Mutating a minibinder against a 2'-5' RNA ligase family protein

The target was a 2'-5' RNA ligase family protein from Parvibaculum sp., possibly a single domain of it.

Target sequence: METALVLCIPEAEELVSSWRLRHDPSALAGMPAHITLVYPFKPYEEIDAAVEADLARLFAQGHALDITFHHTRRFPRVLWLAPERPEPIAAIVRALGLVFPGHLPYGGAFPDTVPHLTVADLSRGQASDLDAIEREFLAEARRRLPLAARVETATLMYKSDGGGWHEAKRFTLGGQTAAA

Starting minibinder sequence: MRPKDMTIEQLKEAIAETEARLEELANGGDPFVYKALQQKLYVLQTLRDEKEIAAETGIDLGTFDYLP

Co-folded model of the target and the binder:
């Protein structure tokens, strides 16, 4: 079963949930609003107590995050909310890559990931108009941005054979808050 | 070579190569490759733009200084 390590952002759900259900295939599969840390991670069947202990130790050395989203950004076919300060999130991604080097996208052949919260993902060639989606989203979002979130856990998600995402385990992010 | 160490001309070349690759993958390519290339393109374009701003104004915005 596929797995992912994510930061769940429940404070964003009121703003983004309806958009993600229409325009993000992961939301239809049950993935909540999130920032991805690692995907794919290890197969769920390979995640034993030793892997969980390594994850717990890694995340315990980090910090709880206060994340603020001010603006949308674009990849060619993706509309996303940008963390104001991506640095603490990117540091977690890098730390995960050092402990689990076999789980980098394409074995690390591409640049480091850009931390983002997806609003719409048309990467599979959907015919929808991303410019229109962005305009409509921003008209709704003007009362809700900037959006502040406090993230105290990283979450291991797994995708069942039925195609749905489920929460496997939460890991506490360290003791002190880092601004993101 | 790290993207941060590229010249404006090297960045423009890398952007064009990445755009061509995305066009190839748009018609049934691997979605993980496609998603990774979209992020790569965003980084390259931002670095190109920031180097052009620095060349014109002397201001270095440093958006990706946190990347290795």
């Amino acid at each position: 079963m596929e797995t992912a390590l994510v930061l769940c952002i429940p404070e964003a759900e009121e703003l983004v949930s309806s958009w993600r259900l229409r325009h993000d295939p992961s939301a239809l599969a049950g993935m909540p609003a999130h920032i991805t840390l690692v995907y794919p991670f290890k197969p769920y069947e390979e995640i034993d107590a030793a892997v969980e202990a390594d994850l717990a130790r890694l995340f315990a050395q980090g910090h709880a995050l206060d994340i603020t989203f001010h603006h949308t950004r674009r990849f060619p076919r993706v509309l996303w909310l940008a963390p104001e300060r991506p640095e603490p999130i990117a540091a977690i991604v890098r730390a995960l890559g050092l402990v689990f080097p076999g789980h980098l996208p394409y074995g690390g052949a591409f640049p480091d990931t850009v931390p983002h919260l997806t609003v719409a993902d048309l990467s599979r060639g959907q015919a929808s108009d991303l410019d229109a989606i962005e305009r409509e989203f921003l008209a709704e979002a003007r009362r809700r941005l900037p959006l502040a979130a406090r993230v105290e856990t990283a979450t291991l998600m797994y995708k069942s054979d039925g195609g749905g995402w489920h929460e496997a385990k939460r890991f506490t992010l360290g003791g002190q808050t880092a601004a993101a | 070579m790290r993207p941060k160490d590229m010249t404006i001309e090297q960045l423009k070349e890398a952007i064009a190569e990445t755009e061509a690759r995305l066009e190839e993958l748009a018609n049934g390519g691997d979605p993980f490759v496609y998603k990774a290339l979209q992020q790569k393109l965003y980084v390259l374009q931002t670095l190109r733009d920031e180097k052009e701003i620095a060349a014109e104004t002397g201001i270095d915005l440093g958006t990706f200084d946190y990347l290795p």

Nothing here was measured in the laboratory; all structures and binding effects are computational predictions.

In the first trial, the Y42A/F64V variant was predicted to bind far worse than the starting design, which served as the template. Y42, on the binder's second helix, had rested against target F75, W80 and V114, while F64, in the binder's tail, only grazed V114. The variant could not be placed reliably on the target. Alanine cannot cover a hydrophobic patch as a tyrosine ring does, so Y42A is the likelier cause, though neither mutation was tested alone.

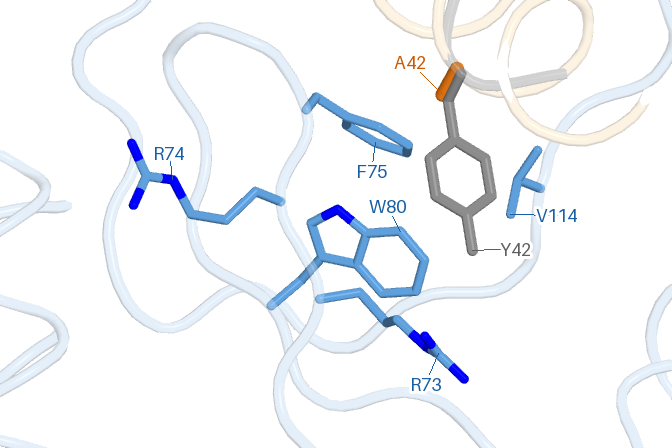
Y42A near target F75, W80 and V114, with the variant laid onto the earlier pose; in the close-ups, old side chains are gray, new ones orange and target residues blue. These views use one predicted model apiece and draw its polar contacts as dashes; a bond that most other predictions lack is treated as absent in the text.

In the second trial, L67E came out as probably neutral for predicted affinity. The leucine, in the binder's tail, had lain against target D112. Glutamate formed a salt bridge with target R94 but also brought its negative charge close to D112, so attraction and repulsion may have cancelled. Elsewhere, the backbone hydrogen bond from binder V33 to target Y106 disappeared. The template was unchanged.

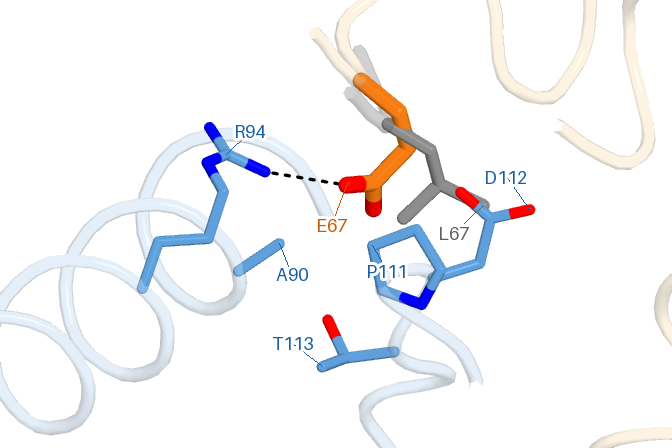
L67E with target residues including R94 and D112.

With Q38D/Q39L installed in the third trial, the design was expected to be a far inferior binder. Both glutamines sat on the second helix. Binder Q38 had touched target F75, P76 and R77 and made hydrogen bonds to S123 and the R77 backbone. Binder Q39 had touched target F75 and bonded to the V114 backbone. No dependable complex emerged for the variant, and it was dropped. Aspartate is shorter than glutamine and lacks its hydrogen bond donor, and leucine has no polar group, but the loss cannot be assigned to either one.

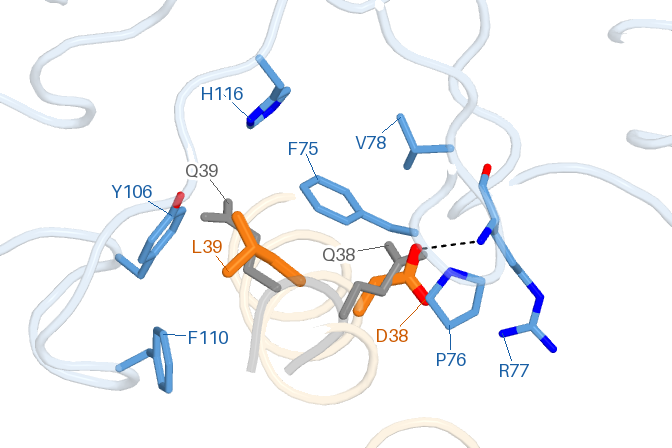
Q38D/Q39L among target F75, P76, R77 and Y106.

In the fourth trial, E52Q/P68N seemed to leave predicted affinity intact. Binder position 52, on the second helix, made no lasting contact with either side chain. At the binder's last position, proline had leaned on target R94, whereas asparagine made a backbone hydrogen bond to target D112. Binder Q39 gained contact and a hydrogen bond with target Y106, and binder Y66 a backbone bond to R94, while binder V33 lost its bond to Y106. These exchanges brought no clear benefit, and the template stayed.

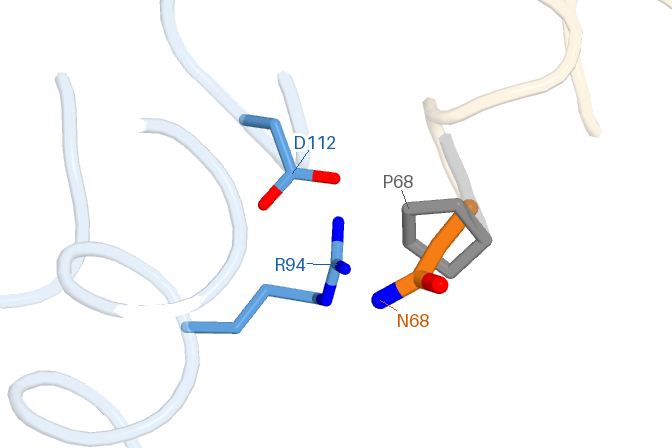
P68N beside target R94 and D112.

The K40F variant of the fifth trial was predicted to bind about as well as the template. Binder K40, on the second helix, had touched target P111, and phenylalanine met the neighboring F110 instead. Again binder Y66 gained a backbone bond to target R94 and binder V33 lost its bond to target Y106. Pairing aromatic rings can be favorable, but here it apparently just replaced one contact with another, and the mutation was not kept.

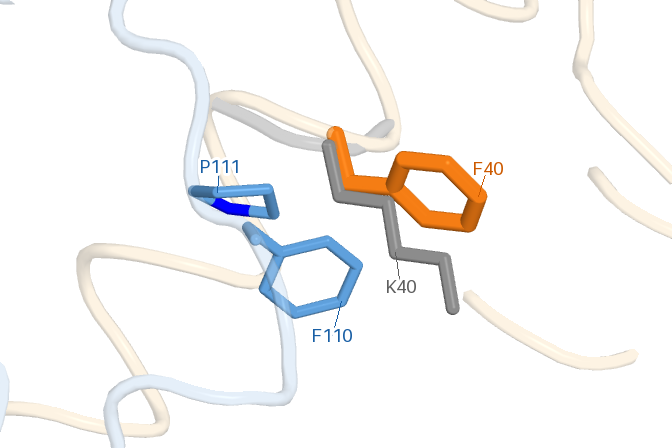
K40F next to target F110 and P111.

In the sixth trial, Q39M gave a predicted gain in affinity. Binder Q39 had touched target F75 and made a hydrogen bond to the V114 backbone. Methionine gave up that bond and lay against both F75 and Y106. Its flexible, nonpolar side chain plausibly suited these aromatic rings better than an amide, which is costly to strip of water. Binder K35 also reached target F75, and binder Y66 gained a bond from its backbone to target R94 and another to the backbone of target T113. This variant became the template.

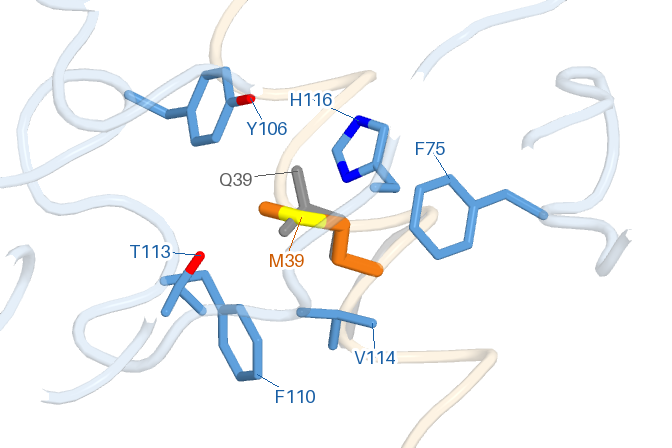
Q39M among target F75, Y106, F110 and V114.

With F32N/A36G added in the seventh trial, the design was expected to be a superior binder. Both positions lie early in the second helix. Binder F32 had touched target Y39 and P40, and asparagine touched target Y39 and Y106. Binder A36 had rested on Y106, while glycine only brushed Y106, A109 and F110. New contacts joined binder V33 to target G107 and binder K35 to target H116, and the backbone of binder L25 bonded to target R124, although binder Q38 no longer lay against target R77. Smaller side chains may have let the helix settle closer, but their separate contributions are unknown. The template now carried F32N/A36G/Q39M.

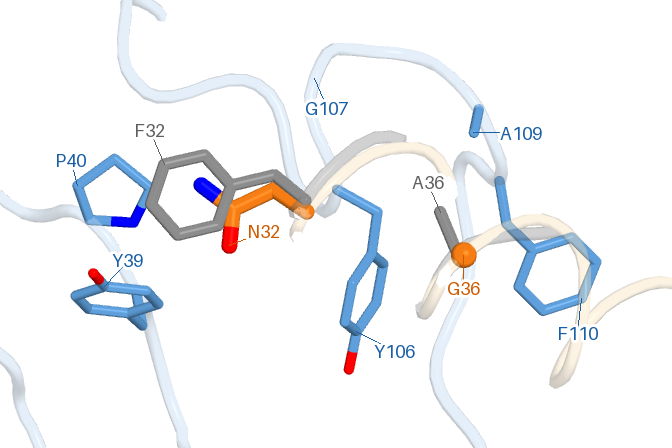
F32N/A36G near target Y39, P40, Y106, A109 and F110.

In the eighth trial, K35F seemed to diminish predicted affinity sharply. Binder K35, on the second helix, had reached among target F75, V78, Y106 and H116 and made a hydrogen bond to H116. In the variant the binder shifted, and phenylalanine found no stable partner. Contacts of binder V33, Y34 and Q38 with target G107, R77 and F75, respectively, were lost too. Lysine offers a flexible hydrocarbon stem and a polar tip, and a rigid ring may be a poor substitute for that combination. The template was retained.

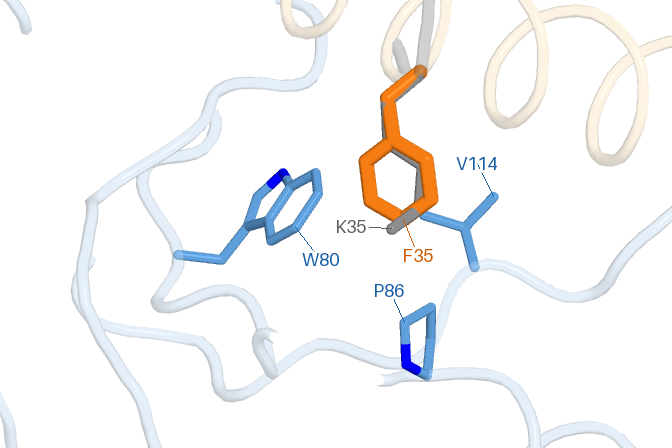
K35F with target W80, P86 and V114, the old binder laid onto the new pose.

The Y66L variant of the ninth trial was predicted to bind far worse. Y66, in the binder's tail, had covered target P86, E87 and A90, with hydrogen bonds from its backbone to R94 and from its side chain to the T113 backbone. Leucine kept only the contact with E87. Binder P31 gained contact with target R124 and binder K35 a salt bridge with target D121, but the L25 bond to R124 and the V33 contact with G107 were lost. The tyrosine's broad ring and hydroxyl probably anchored the tail, and it stayed in the template.

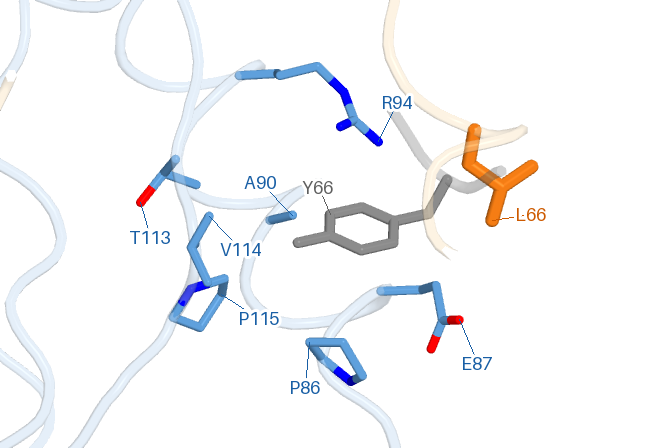
Y66L near target P86, E87, A90, R94 and T113.

In the tenth trial, P3F/K35F appeared to make little difference to predicted affinity. P3, near the binder's N terminus, had no persistent contact, but phenylalanine there reached target F110 and P111. This time binder F35 stayed among target F75, V78, Y106 and H116, without lysine's hydrogen bond. Binder F64 gained contact with target V114, while the backbone bonds of binder L25 and G29 to target R124 and the Q38 contact with F75 disappeared. Comparison with K35F alone suggests that P3F compensated, perhaps by helping to hold the binder in place. The ring could evidently fit at position 35, but the pair offered no advantage and was not kept.

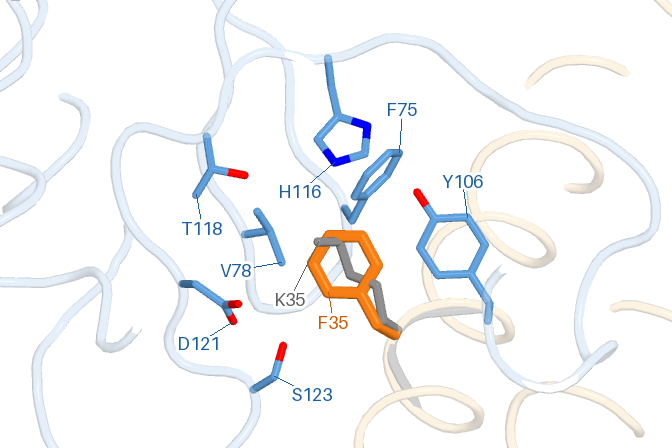
K35F among target F75, V78, Y106 and H116.

With A26E/A54E installed in the eleventh trial, the design was expected to be an equivalent binder. A26, on the binder's first helix, had only skimmed target R124. Glutamate formed a salt bridge with target R77, while binder L25 lost its backbone bond to R124. Binder position 54, on the second helix, had no regular contact before or after. Surface salt bridges compete with water and often add little, which may explain the result. The template stayed.

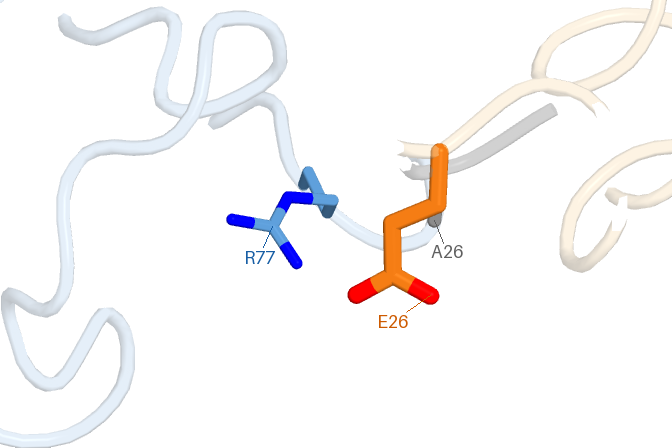
A26E beside target R77.

In the twelfth trial, A20Q/K35F seemed to diminish predicted affinity greatly. A20, on the binder's first helix, had made no consistent contact, whereas binder K35 had touched target F75, V78 and Y106 and bonded to H116. No trustworthy arrangement of the complex was found, and the variant was discarded. K35F alone had also fared badly, so the simplest reading is that A20Q failed to supply the compensation seen with P3F.

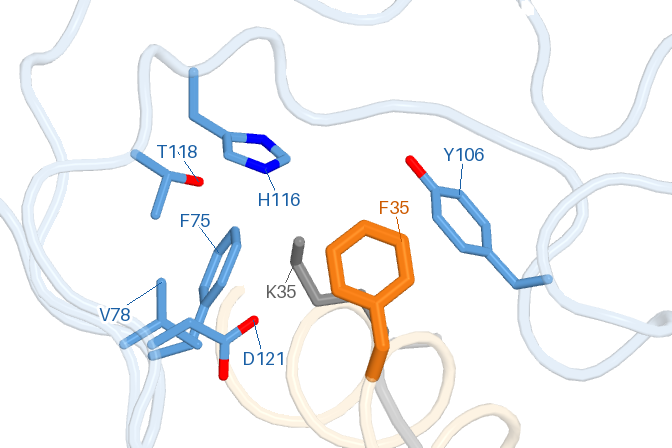
K35F near target F75, V78, Y106 and H116, with the variant laid onto the earlier pose.

The M39Q variant of the thirteenth trial, which restored the original residue, was predicted to bind far worse. In the template, binder M39 touched target F75, Y106, F110, T113 and V114. Glutamine still met the aromatic rings and made hydrogen bonds to Y106 and the V114 backbone. Binder P31 gained contact with target R124, but binder L25, V33 and K35 lost their links to target R124, G107 and F75, respectively. Together with the sixth trial, this suggests that nonpolar filling of this site mattered more than hydrogen bonding. Methionine was retained.

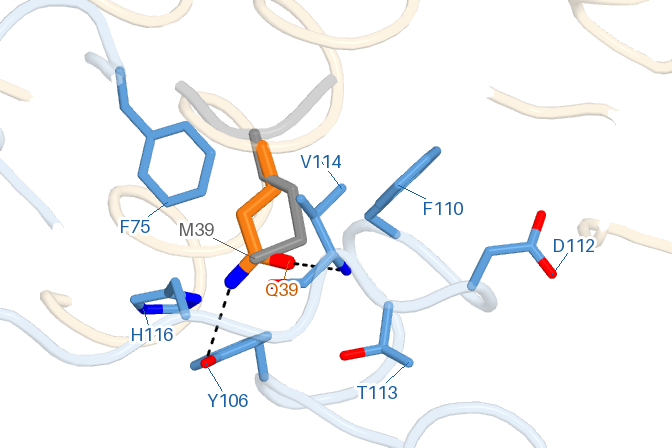
M39Q among target F75, Y106, F110, T113 and V114.

In the fourteenth trial, D60K registered as having little effect on predicted affinity. Neither aspartate nor lysine at this position in the binder's tail made sustained contact with the target. The charge reversal was presumably tolerated because it lay away from the interface. The template was unchanged.

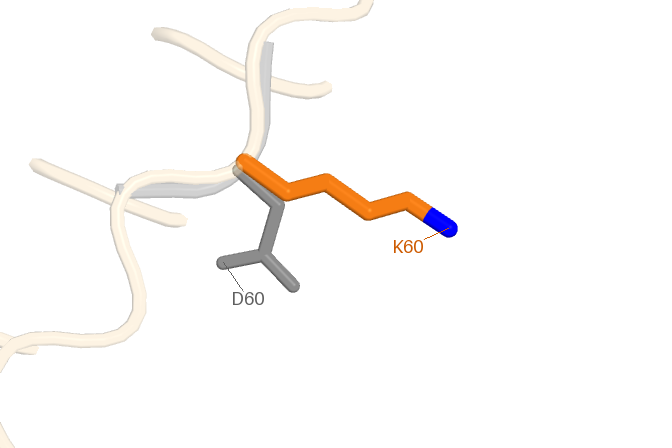
D60K, with no target residue close enough to be drawn.

With Q38F installed in the fifteenth trial, the design was expected to be a much poorer binder. Binder Q38 had lain against target F75 and P76 and bonded to S123 and the R77 backbone. Phenylalanine touched P76 and S123 but could make neither hydrogen bond. Binder L25 and G29 also lost their backbone bonds to target R124, and binder V33 its contact with target G107. This site appeared to need polar partners more than extra hydrophobic bulk, and glutamine stayed.

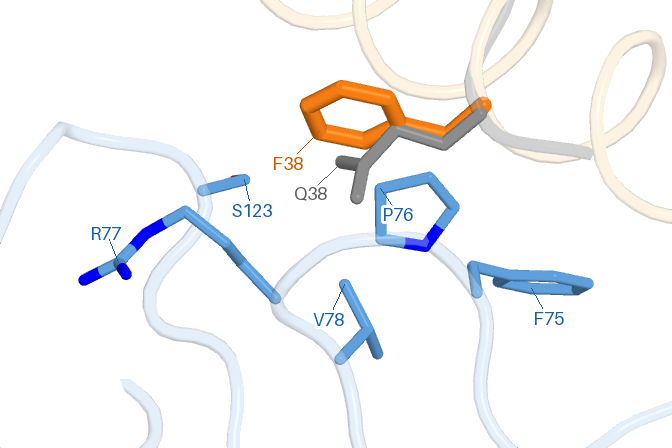
Q38F near target F75, P76, R77 and S123.

In the sixteenth trial, Y34H/Q38L seemed to diminish predicted affinity. Y34, on the binder's second helix, had rested against target R77 and S123, and histidine touched S123 and R124 instead. Leucine at binder position 38 kept only target P76 and lost glutamine's hydrogen bonds. Binder L41 gained contact with P76, but the L25, G29 and V33 interactions vanished as they had with Q38F. The result fits a need for an amide at position 38, although Y34H may have either worsened or softened the loss. Neither mutation was kept.

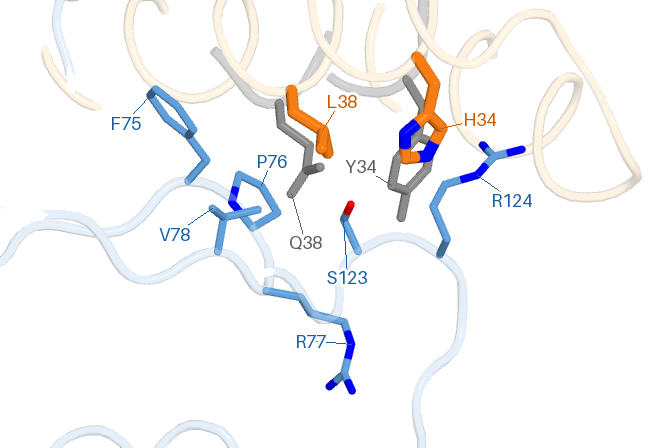
Y34H/Q38L near target P76, R77, S123 and R124.

The K35W variant of the seventeenth trial was predicted to bind far worse. Binder K35 had fitted among target F75, V78, Y106 and H116, bonding to the histidine, and with tryptophan no credible bound position was obtained. The bulky indole was probably hard to accommodate where even phenylalanine had stayed in place only alongside P3F. The template was retained.

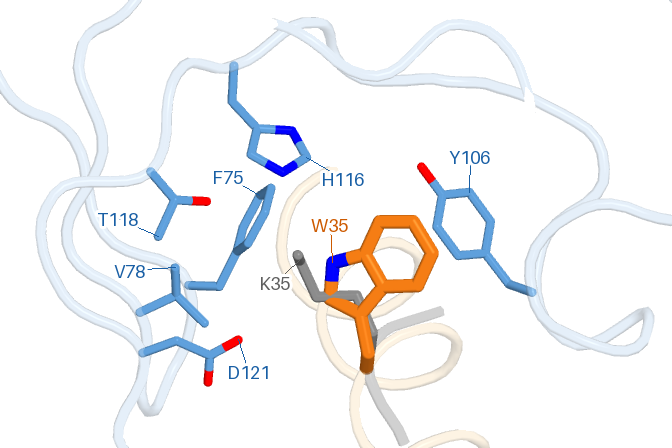
K35W near target F75, V78, Y106 and H116, with the variant laid onto the earlier pose.

The best design overall was therefore F32N/A36G/Q39M, from the seventh trial. It was predicted to bind far better than the starting design, and its interface was modelled with confidence.

Final minibinder sequence: MRPKDMTIEQLKEAIAETEARLEELANGGDPNVYKGLQMKLYVLQTLRDEKEIAAETGIDLGTFDYLP

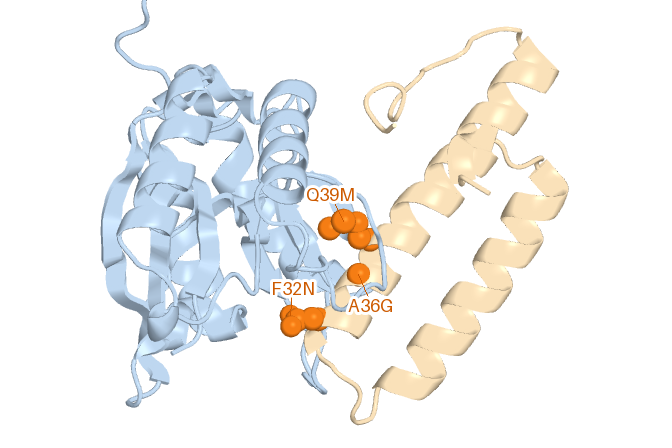
The whole final complex, with the target in pale blue, the binder in pale orange and the side chains that differ from the start as orange spheres.

Against this target, the predictions favor a helix that combines nonpolar filling with well-placed hydrogen bonds. Binder position 39 did best with methionine among target F75, Y106, F110 and V114. Position 35 favored a slender lysine bonding to target H116, and position 38 a glutamine bonding to target S123 and the R77 backbone. Asparagine at binder position 32 and glycine at 36 helped as a pair near target Y106. In the binder's tail, position 66 favored tyrosine, with its ring over target P86, E87 and A90 and its hydroxyl at the T113 backbone. Binder Y42, against target F75, W80 and V114, is probably worth keeping, though it was changed only together with F64.

The predictions argue against aromatic rings at binder position 35 without compensation elsewhere, nonpolar replacements at 38, a return to glutamine at 39 and leucine at 66. New salt bridges to target R77 or R94 and a charge reversal away from the interface brought no predicted gain.